# Side-chain changes in a minibinder against a Prevotella MucBP domain-containing protein

The starting design is a 66-residue minibinder that lays a helix and a strand against a MucBP domain-containing protein from Prevotella.

Target sequence: MLTGGGEPHTWNKKIYLVDYLIEDSKIEKTQVSVKVQDSNGQIRDVLQQQPGKVLAIRFKKIIKTEERTSESGEVYEHYEFEKLRDAQGNPTLVDAEYYSYTGSKILIDQALNDFSKEDLPSPTVVQQFQGKNGQTFFKFT

Starting design: SSERVFRALLRLRDELIEEKGLDPDELYDFSFHVKRREDGEYQGVRPYLDGKEIPFPDRALRFRAE

Folding the sequences together gives this model.
């Protein structure tokens, strides 16, 4: 089993995000406040149970970053990716791919509102933060 | 093509949550290191929870390339 280089650790490190998907969970539920009109015409807030959402990301681990200059003089970053290993532990020419799943409302909101698949593939960091009372949360940066 | 893999691994994630008795309302970072064959089928998967490998045996995950 590959260790260290094969572990899918997604936070606080730059990754090369290839694709993502947001789906309803079959087992996770959340409550959403919705406005409904009663028989008297009054608007009231009612809690409804809805499926929870899951963000799935597909990404590659970046093992080396080099700054390069294009023919037009633009500075850009070149990435080398971790390679998939064969049964003997030797790297192949195929990039290793990782899939990570989260129910984080913050990450899901960022994926829905702040970026799109048209900008992929792209480097990103899922950065860990510590909130009040030591709770952990994550954001794309 | 990513959608097939995403949905298959989502199903596996849900099965692992239920099998391990984990609280589905807790936030988890489930990650899967996926092996791929030359014909595009995914052959093996290693699940990780919050960066630590879960003690499950490897599972074959087979899909056709799109």
């Amino acid at each position: 089993m590959l260790t260290g280089g094969g572990e899918p650790h997604t936070w606080n490190k730059k990754i090369y995000l290839v694709d993502y998907l947001i789906e309803d969970s079959k087992i996770e539920k959340t409550q959403v406040s919705v406005k409904v009109q009663d028989s008297n015409g009054q608007i009231r807030d009612v809690l409804q149970q809805q499926p929870g959402k899951v963000l799935a990301i597909r990404f590659k681990k970046i093992i080396k970053t080099e700054e390069r200059t294009s023919e037009s003089g633009e500075v850009y970053e070149h990435y080398e990716f971790e390679k998939l290993r064969d049964a003997q532990g030797n790297p192949t020419l195929v990039d290793a791919e990782y899939y990570s799943y989260t129910g984080s409302k913050i990450l899901i909101d960022q994926a829905l509102n702040d970026f799109s698949k048209e900008d992929l593939p792209s480097p990103t960091v899922v950065q860990q933060f510590q909130g009040k009372n030591g709770q952990t949360f994550f954001k794309f940066t | 093509s990513s959608e097939r893999v995403f949905r298959a691994l989502l199903r596996l994630r849900d099965e692992l949550i239920e099998e391990k008795g984990l609280d589905p309302d807790e936030l988890y970072d489930f990650s899967f290191h996926v092996k791929r064959r030359e014909d595009g089928e995914y052959q093996g998967v290693r699940p990780y929870l919050d960066g630590k490998e879960i003690p499950f045996p490897d599972r074959a995950l087979r899909f056709r390339a799109e």

All structures and effects on binding described here come from computation, and none has been measured experimentally.

The binder's first strand pairs with a target strand, with backbone hydrogen bonds from F30 and F32 to target Y101 and Y99. On the binder's helix, V5, F6, L9 and L10 cover those tyrosines, while R7 and R13 form salt bridges with target E23 and E28. Each variant is built on, and compared with, the best design so far, called the working design.

## Y28P and S31T

Together, Y28P and S31T are predicted to boost binding. In the binder's loop, Y28 only grazes target Y101 and T102, and proline makes no lasting contact. On the strand, T31 keeps serine's hydrogen bond to target S100 but trades contact with target P8 for packing against Y98. Threonine suits strands and proline restrains loops, so either could help. Both changes are carried forward.

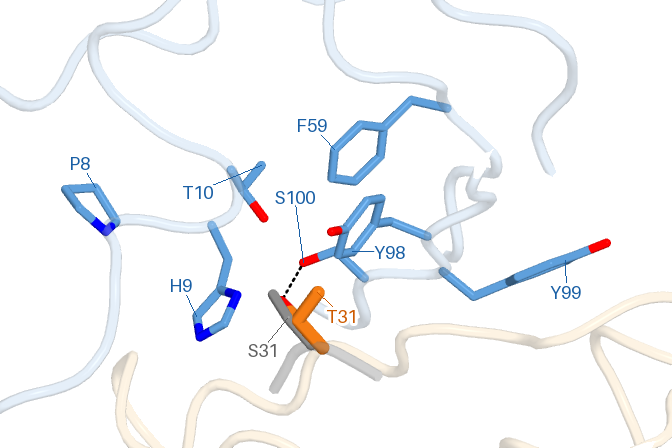
S31T near target P8, Y98 and S100, with the old side chain gray, the new one orange and target residues blue. Only one of the repeated predictions is pictured each time, with dashes for its possible hydrogen bonds; the text follows the consensus of the predictions, so the two can differ.

## F6K and Y48L

The predicted effect of F6K with Y48L is negative. Binder F6 nestles among target D19, Y20, L21, A56, I57, R58 and Y99. Lysine gains a salt bridge to D19, but loses I57 and brings its positive charge near R58, and the binder shifts. This largely nonpolar site probably prefers a ring, although L48, which just brushes target M1 from the second strand, may also matter.

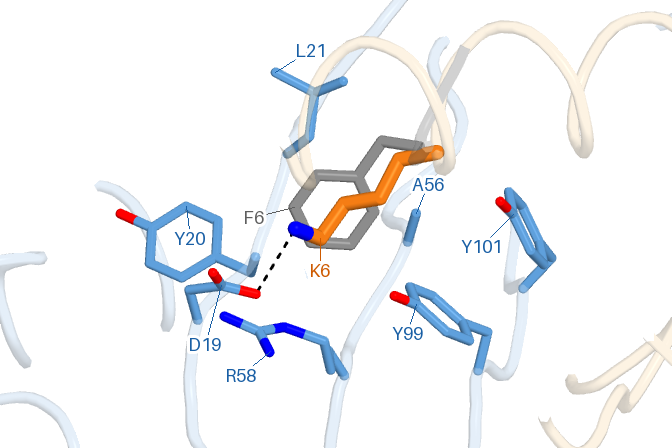
F6K among target D19, L21, A56, R58 and Y99.

## L9S and Y48F

Combining L9S and Y48F is predicted to be severely damaging. The variant cannot be placed reliably on the target, so its contacts are unknown. In the working design, L9 rests on target Y99 and Y101, whereas Y48 has no stable partner. A small, polar serine would plausibly leave those rings poorly covered.

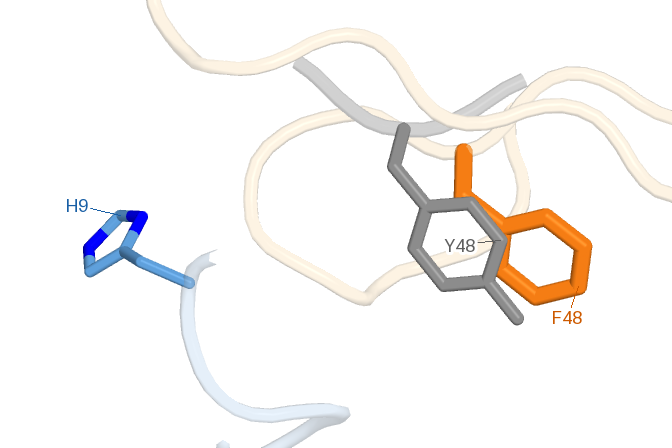
Y48F shown with target H9.

## L27I and Y48F

L27I and Y48F are predicted to be tolerated, with no real gain, and the working design stays. Either side chain at binder position 27 lies against target E28, and position 48 still has no lasting contact. Since Y48F appears harmless here, L9S is the likelier cause of the previous loss.

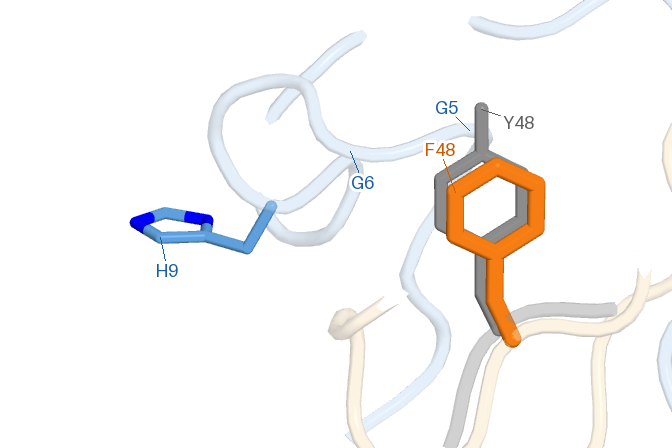
Y48F with target G5, G6 and H9.

## F32R and R36V

F32R paired with R36V is predicted to diminish binding sharply, and no dependable bound arrangement emerges. The variant removes binder F32's ring from target Y101, along with binder R36's salt bridge to target E97. Either loss could outweigh any relief from taking a positive charge away from target R58.

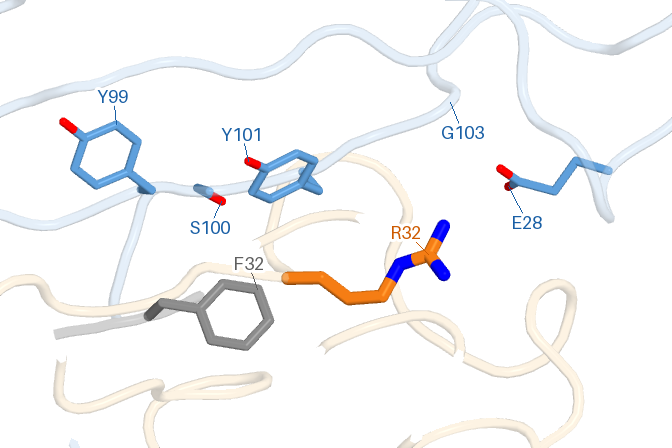
F32R, laid onto the working design's pose, near target E28, Y99 and Y101.

## R7T and F32I

For R7T with F32I, the predicted effect is strongly negative, and the binder's placement is again uncertain. Threonine cannot reproduce binder R7's salt bridge to target E23 and may not reach target L21. Isoleucine keeps position 32 nonpolar but lacks the flat ring that meets target Y101. The two costs cannot be separated.

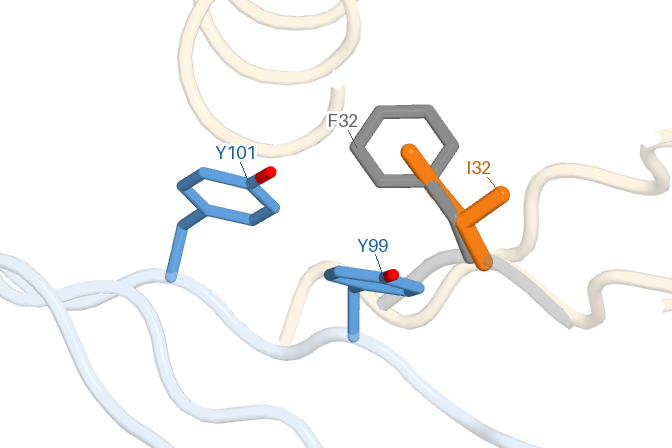
F32I beside target Y99 and Y101.

## P28M and R36Q

The pair P28M and R36Q is predicted to be damaging. Binder M28 reaches target F138, a contact proline lacks. Binder Q36, however, gives up the salt bridge to target E97 and only skims L84 and V94. The new packing may be too little to offset the lost charge pair or a looser loop.

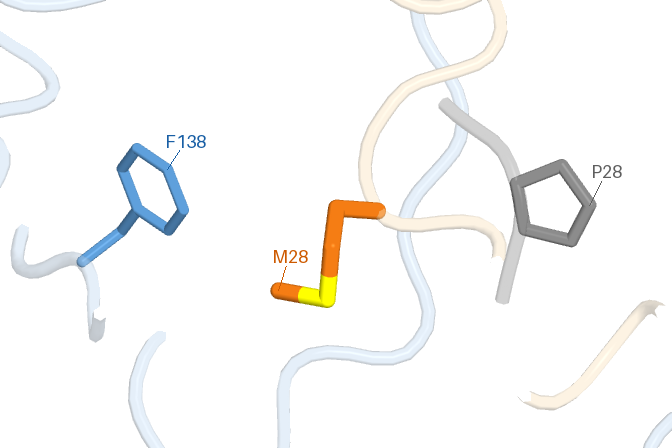
P28M near target F138, with the old binder laid onto the new pose.

## F6E and D29L

Predicted binding is greatly diminished by F6E with D29L. Of the target residues that F6 packs against, glutamate retains only Y99, and binder S2 loses its hold on target D19. Repulsion between E6 and D19 is a plausible contributor. In the loop, L29 gains contacts with target W11, T102 and F138, but any benefit is masked in this combination.

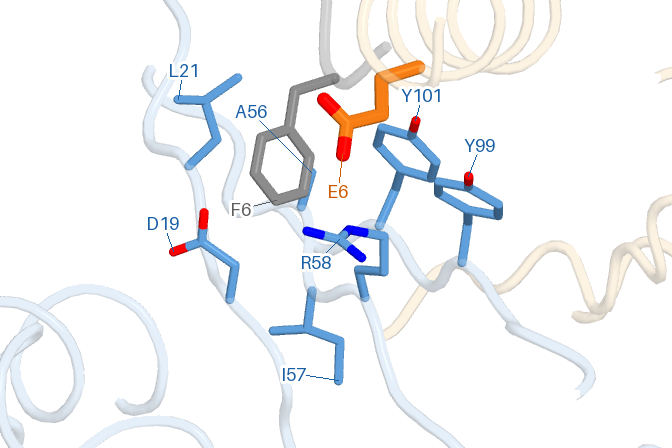
F6E with target D19, L21, R58 and Y99.

## S2L and F32M

S2L and F32M have a large negative predicted effect, leaving no trustworthy model of the complex. Leucine's side chain cannot make the hydrogen bonds that binder S2 offers target D19 and R58. Methionine replaces the rigid ring against target Y101 with a flexible chain. Either could unsettle the interface.

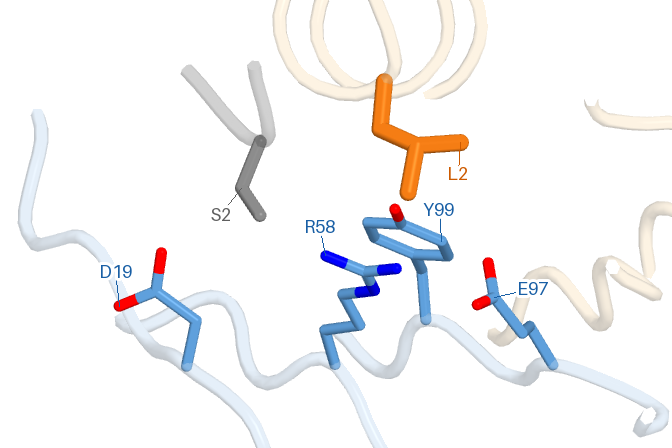
S2L, laid onto the working design's pose, near target D19 and R58.

## F6Y and V34F

Introducing F6Y and V34F is predicted to diminish binding. Binder Y6 keeps much of phenylalanine's packing but loses target D19 and I57. Binder position 34 switches its backbone partner from target E97 to Y99, and its packing from Y99 to Y101. This suggests that the strand slips by two residues, perhaps to accommodate the added bulk.

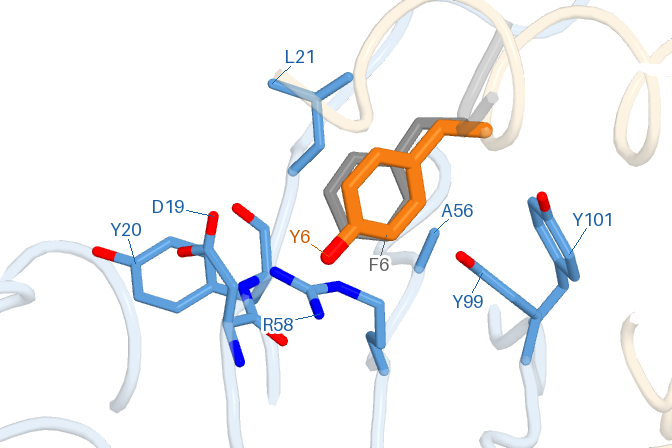
F6Y among target Y20, L21, A56, R58 and Y99.

## L9Y and P24H

L9Y with P24H is predicted to be highly damaging, and the binder finds no convincing position. Tyrosine may crowd target Y99 and Y101, where leucine fits. Histidine replaces a proline that leans on target I27 and may shape the binder's loop.

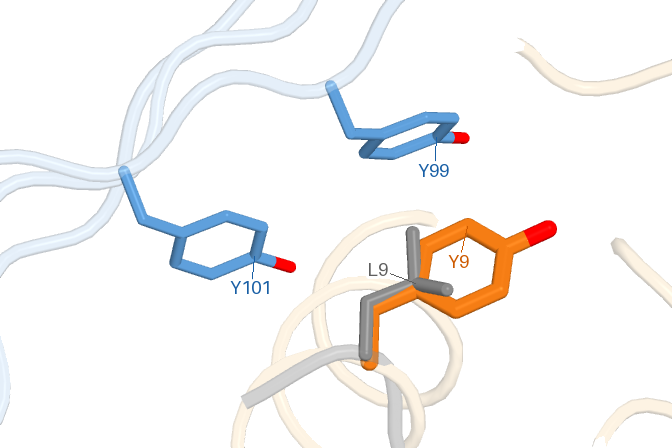
L9Y beside target Y99 and Y101.

## D29M and Y48F

D29M with Y48F is predicted to be highly advantageous. Binder D29 hardly reaches target Y101, whereas methionine settles against target S100, T102 and F138. A flexible, uncharged side chain probably suits this partly nonpolar patch better than a carboxylate.

The binder also shifts: V34 now packs against target E97, K35 meets target M1, and R36 forms a backbone hydrogen bond with target L2. F48 remains without a stable contact. The contacts thus point toward M29, though it is not tested alone. Both changes enter the working design.

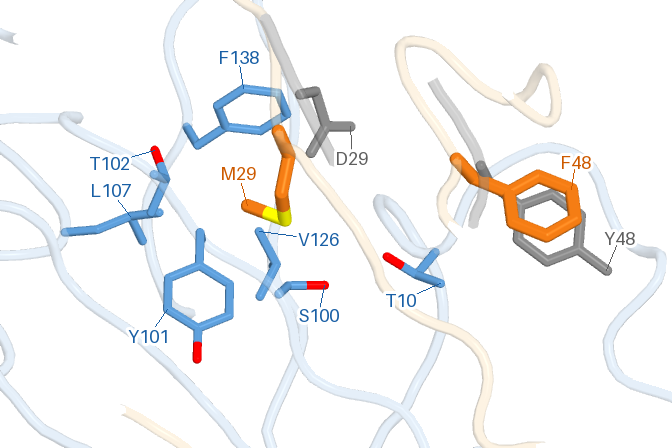
D29M and Y48F, with target S100, T102, L107, V126 and F138.

## S2T and H33K

The predicted effect of S2T with H33K is neutral, and neither is kept. Binder T2 retains the hydrogen bond to target R58 but not the one to D19. Binder K33 exchanges histidine's contacts with target G5 for a salt bridge to E82 and a hydrogen bond to Y98. Gains and losses may roughly cancel.

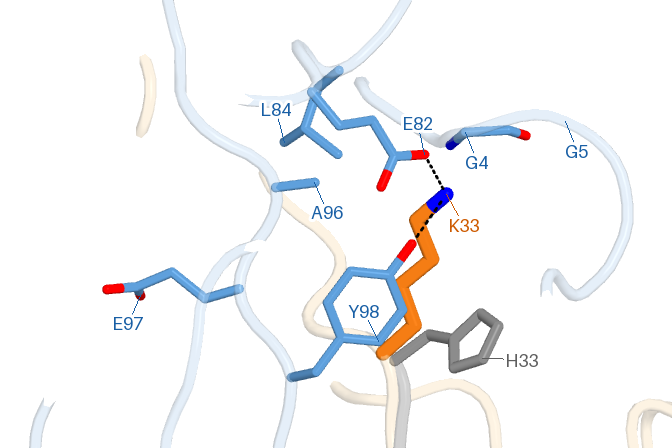
H33K near target G5, E82 and Y98.

## L9Y and F32W

L9Y and F32W together are predicted to diminish binding greatly. Both larger rings lie against target Y99 and Y101, and position 32 keeps its backbone pairing, so the local contacts do not explain the result. Elsewhere, packing is lost at target D19, V54 and M1, which may reflect crowding that nudges the binder out of place.

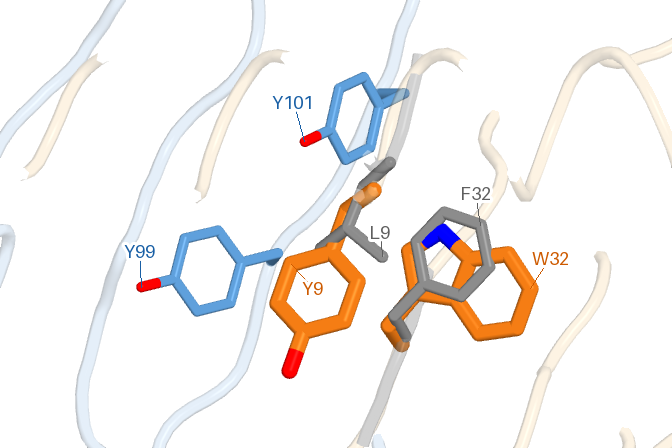
F32W and L9Y beside target Y99 and Y101.

## R36Y and R46H

With R36Y and R46H, the predicted effect is strongly negative. Binder Y36 still touches target L84 but loses both the salt bridge to E97 and the backbone bond to L2. The shorter H46 drops arginine's hydrogen bond to the backbone of target G4. The two arginines probably help secure the target's N-terminal loop.

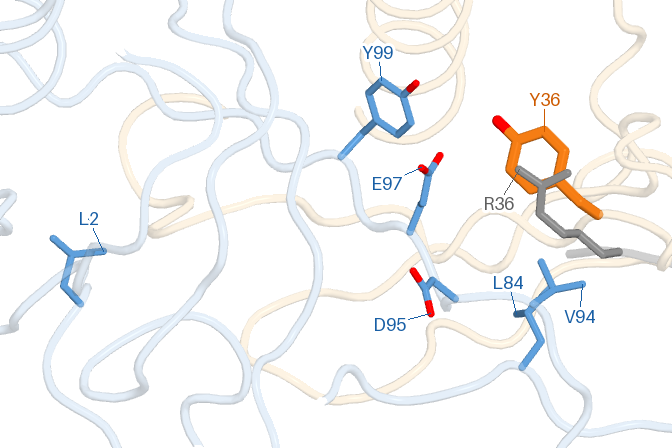
R36Y near target L2, L84 and E97.

## M29Q and E38P

M29Q alongside E38P is predicted to be damaging. Binder Q29 still meets target F138, touches W11 and hydrogen-bonds to T102, but burying its polar amide may cost more than burying methionine. Proline removes binder E38's faint contacts with target M1, L2, D86 and A87, and could also distort the loop.

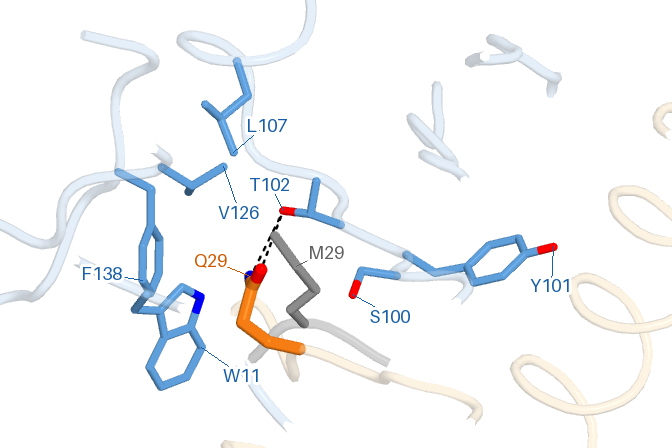
M29Q among target W11, T102 and F138.

## The final design and what the target wants

The best design overall carries Y28P, D29M, S31T and Y48F. It is predicted to bind much better than the starting design, with a confidently modelled interface.

Final design: SSERVFRALLRLRDELIEEKGLDPDELPMFTFHVKRREDGEYQGVRPFLDGKEIPFPDRALRFRAE

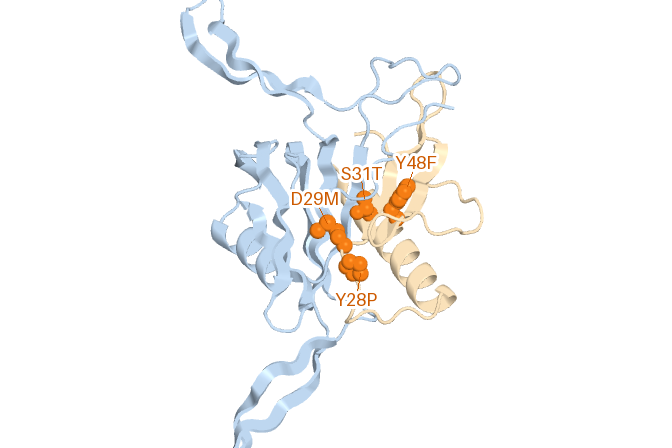
The final complex, with the target pale blue, the binder pale orange and side chains that differ from the start as orange spheres.

The predictions favor a binder strand paired with target E97, Y99 and Y101, beside a helix that covers the two tyrosines. Because the changes come in pairs, preferences at single positions are inferences. The binder's central contacts appear best served by phenylalanine at 6 and 32, leucine at 9 and valine at 34. Beside them, the models favor methionine at 29, reaching target F138, and threonine at 31, bonding to target S100.

Around the rim, the predictions favor a small hydroxyl side chain at binder position 2, arginines at 7, 13 and 36 facing target E23, E28 and E97, and another at 46 reaching the target's N-terminal loop. They argue against charge at binder position 6, against shrinking or enlarging the central nonpolar residues, and against giving up the salt bridge to target E97.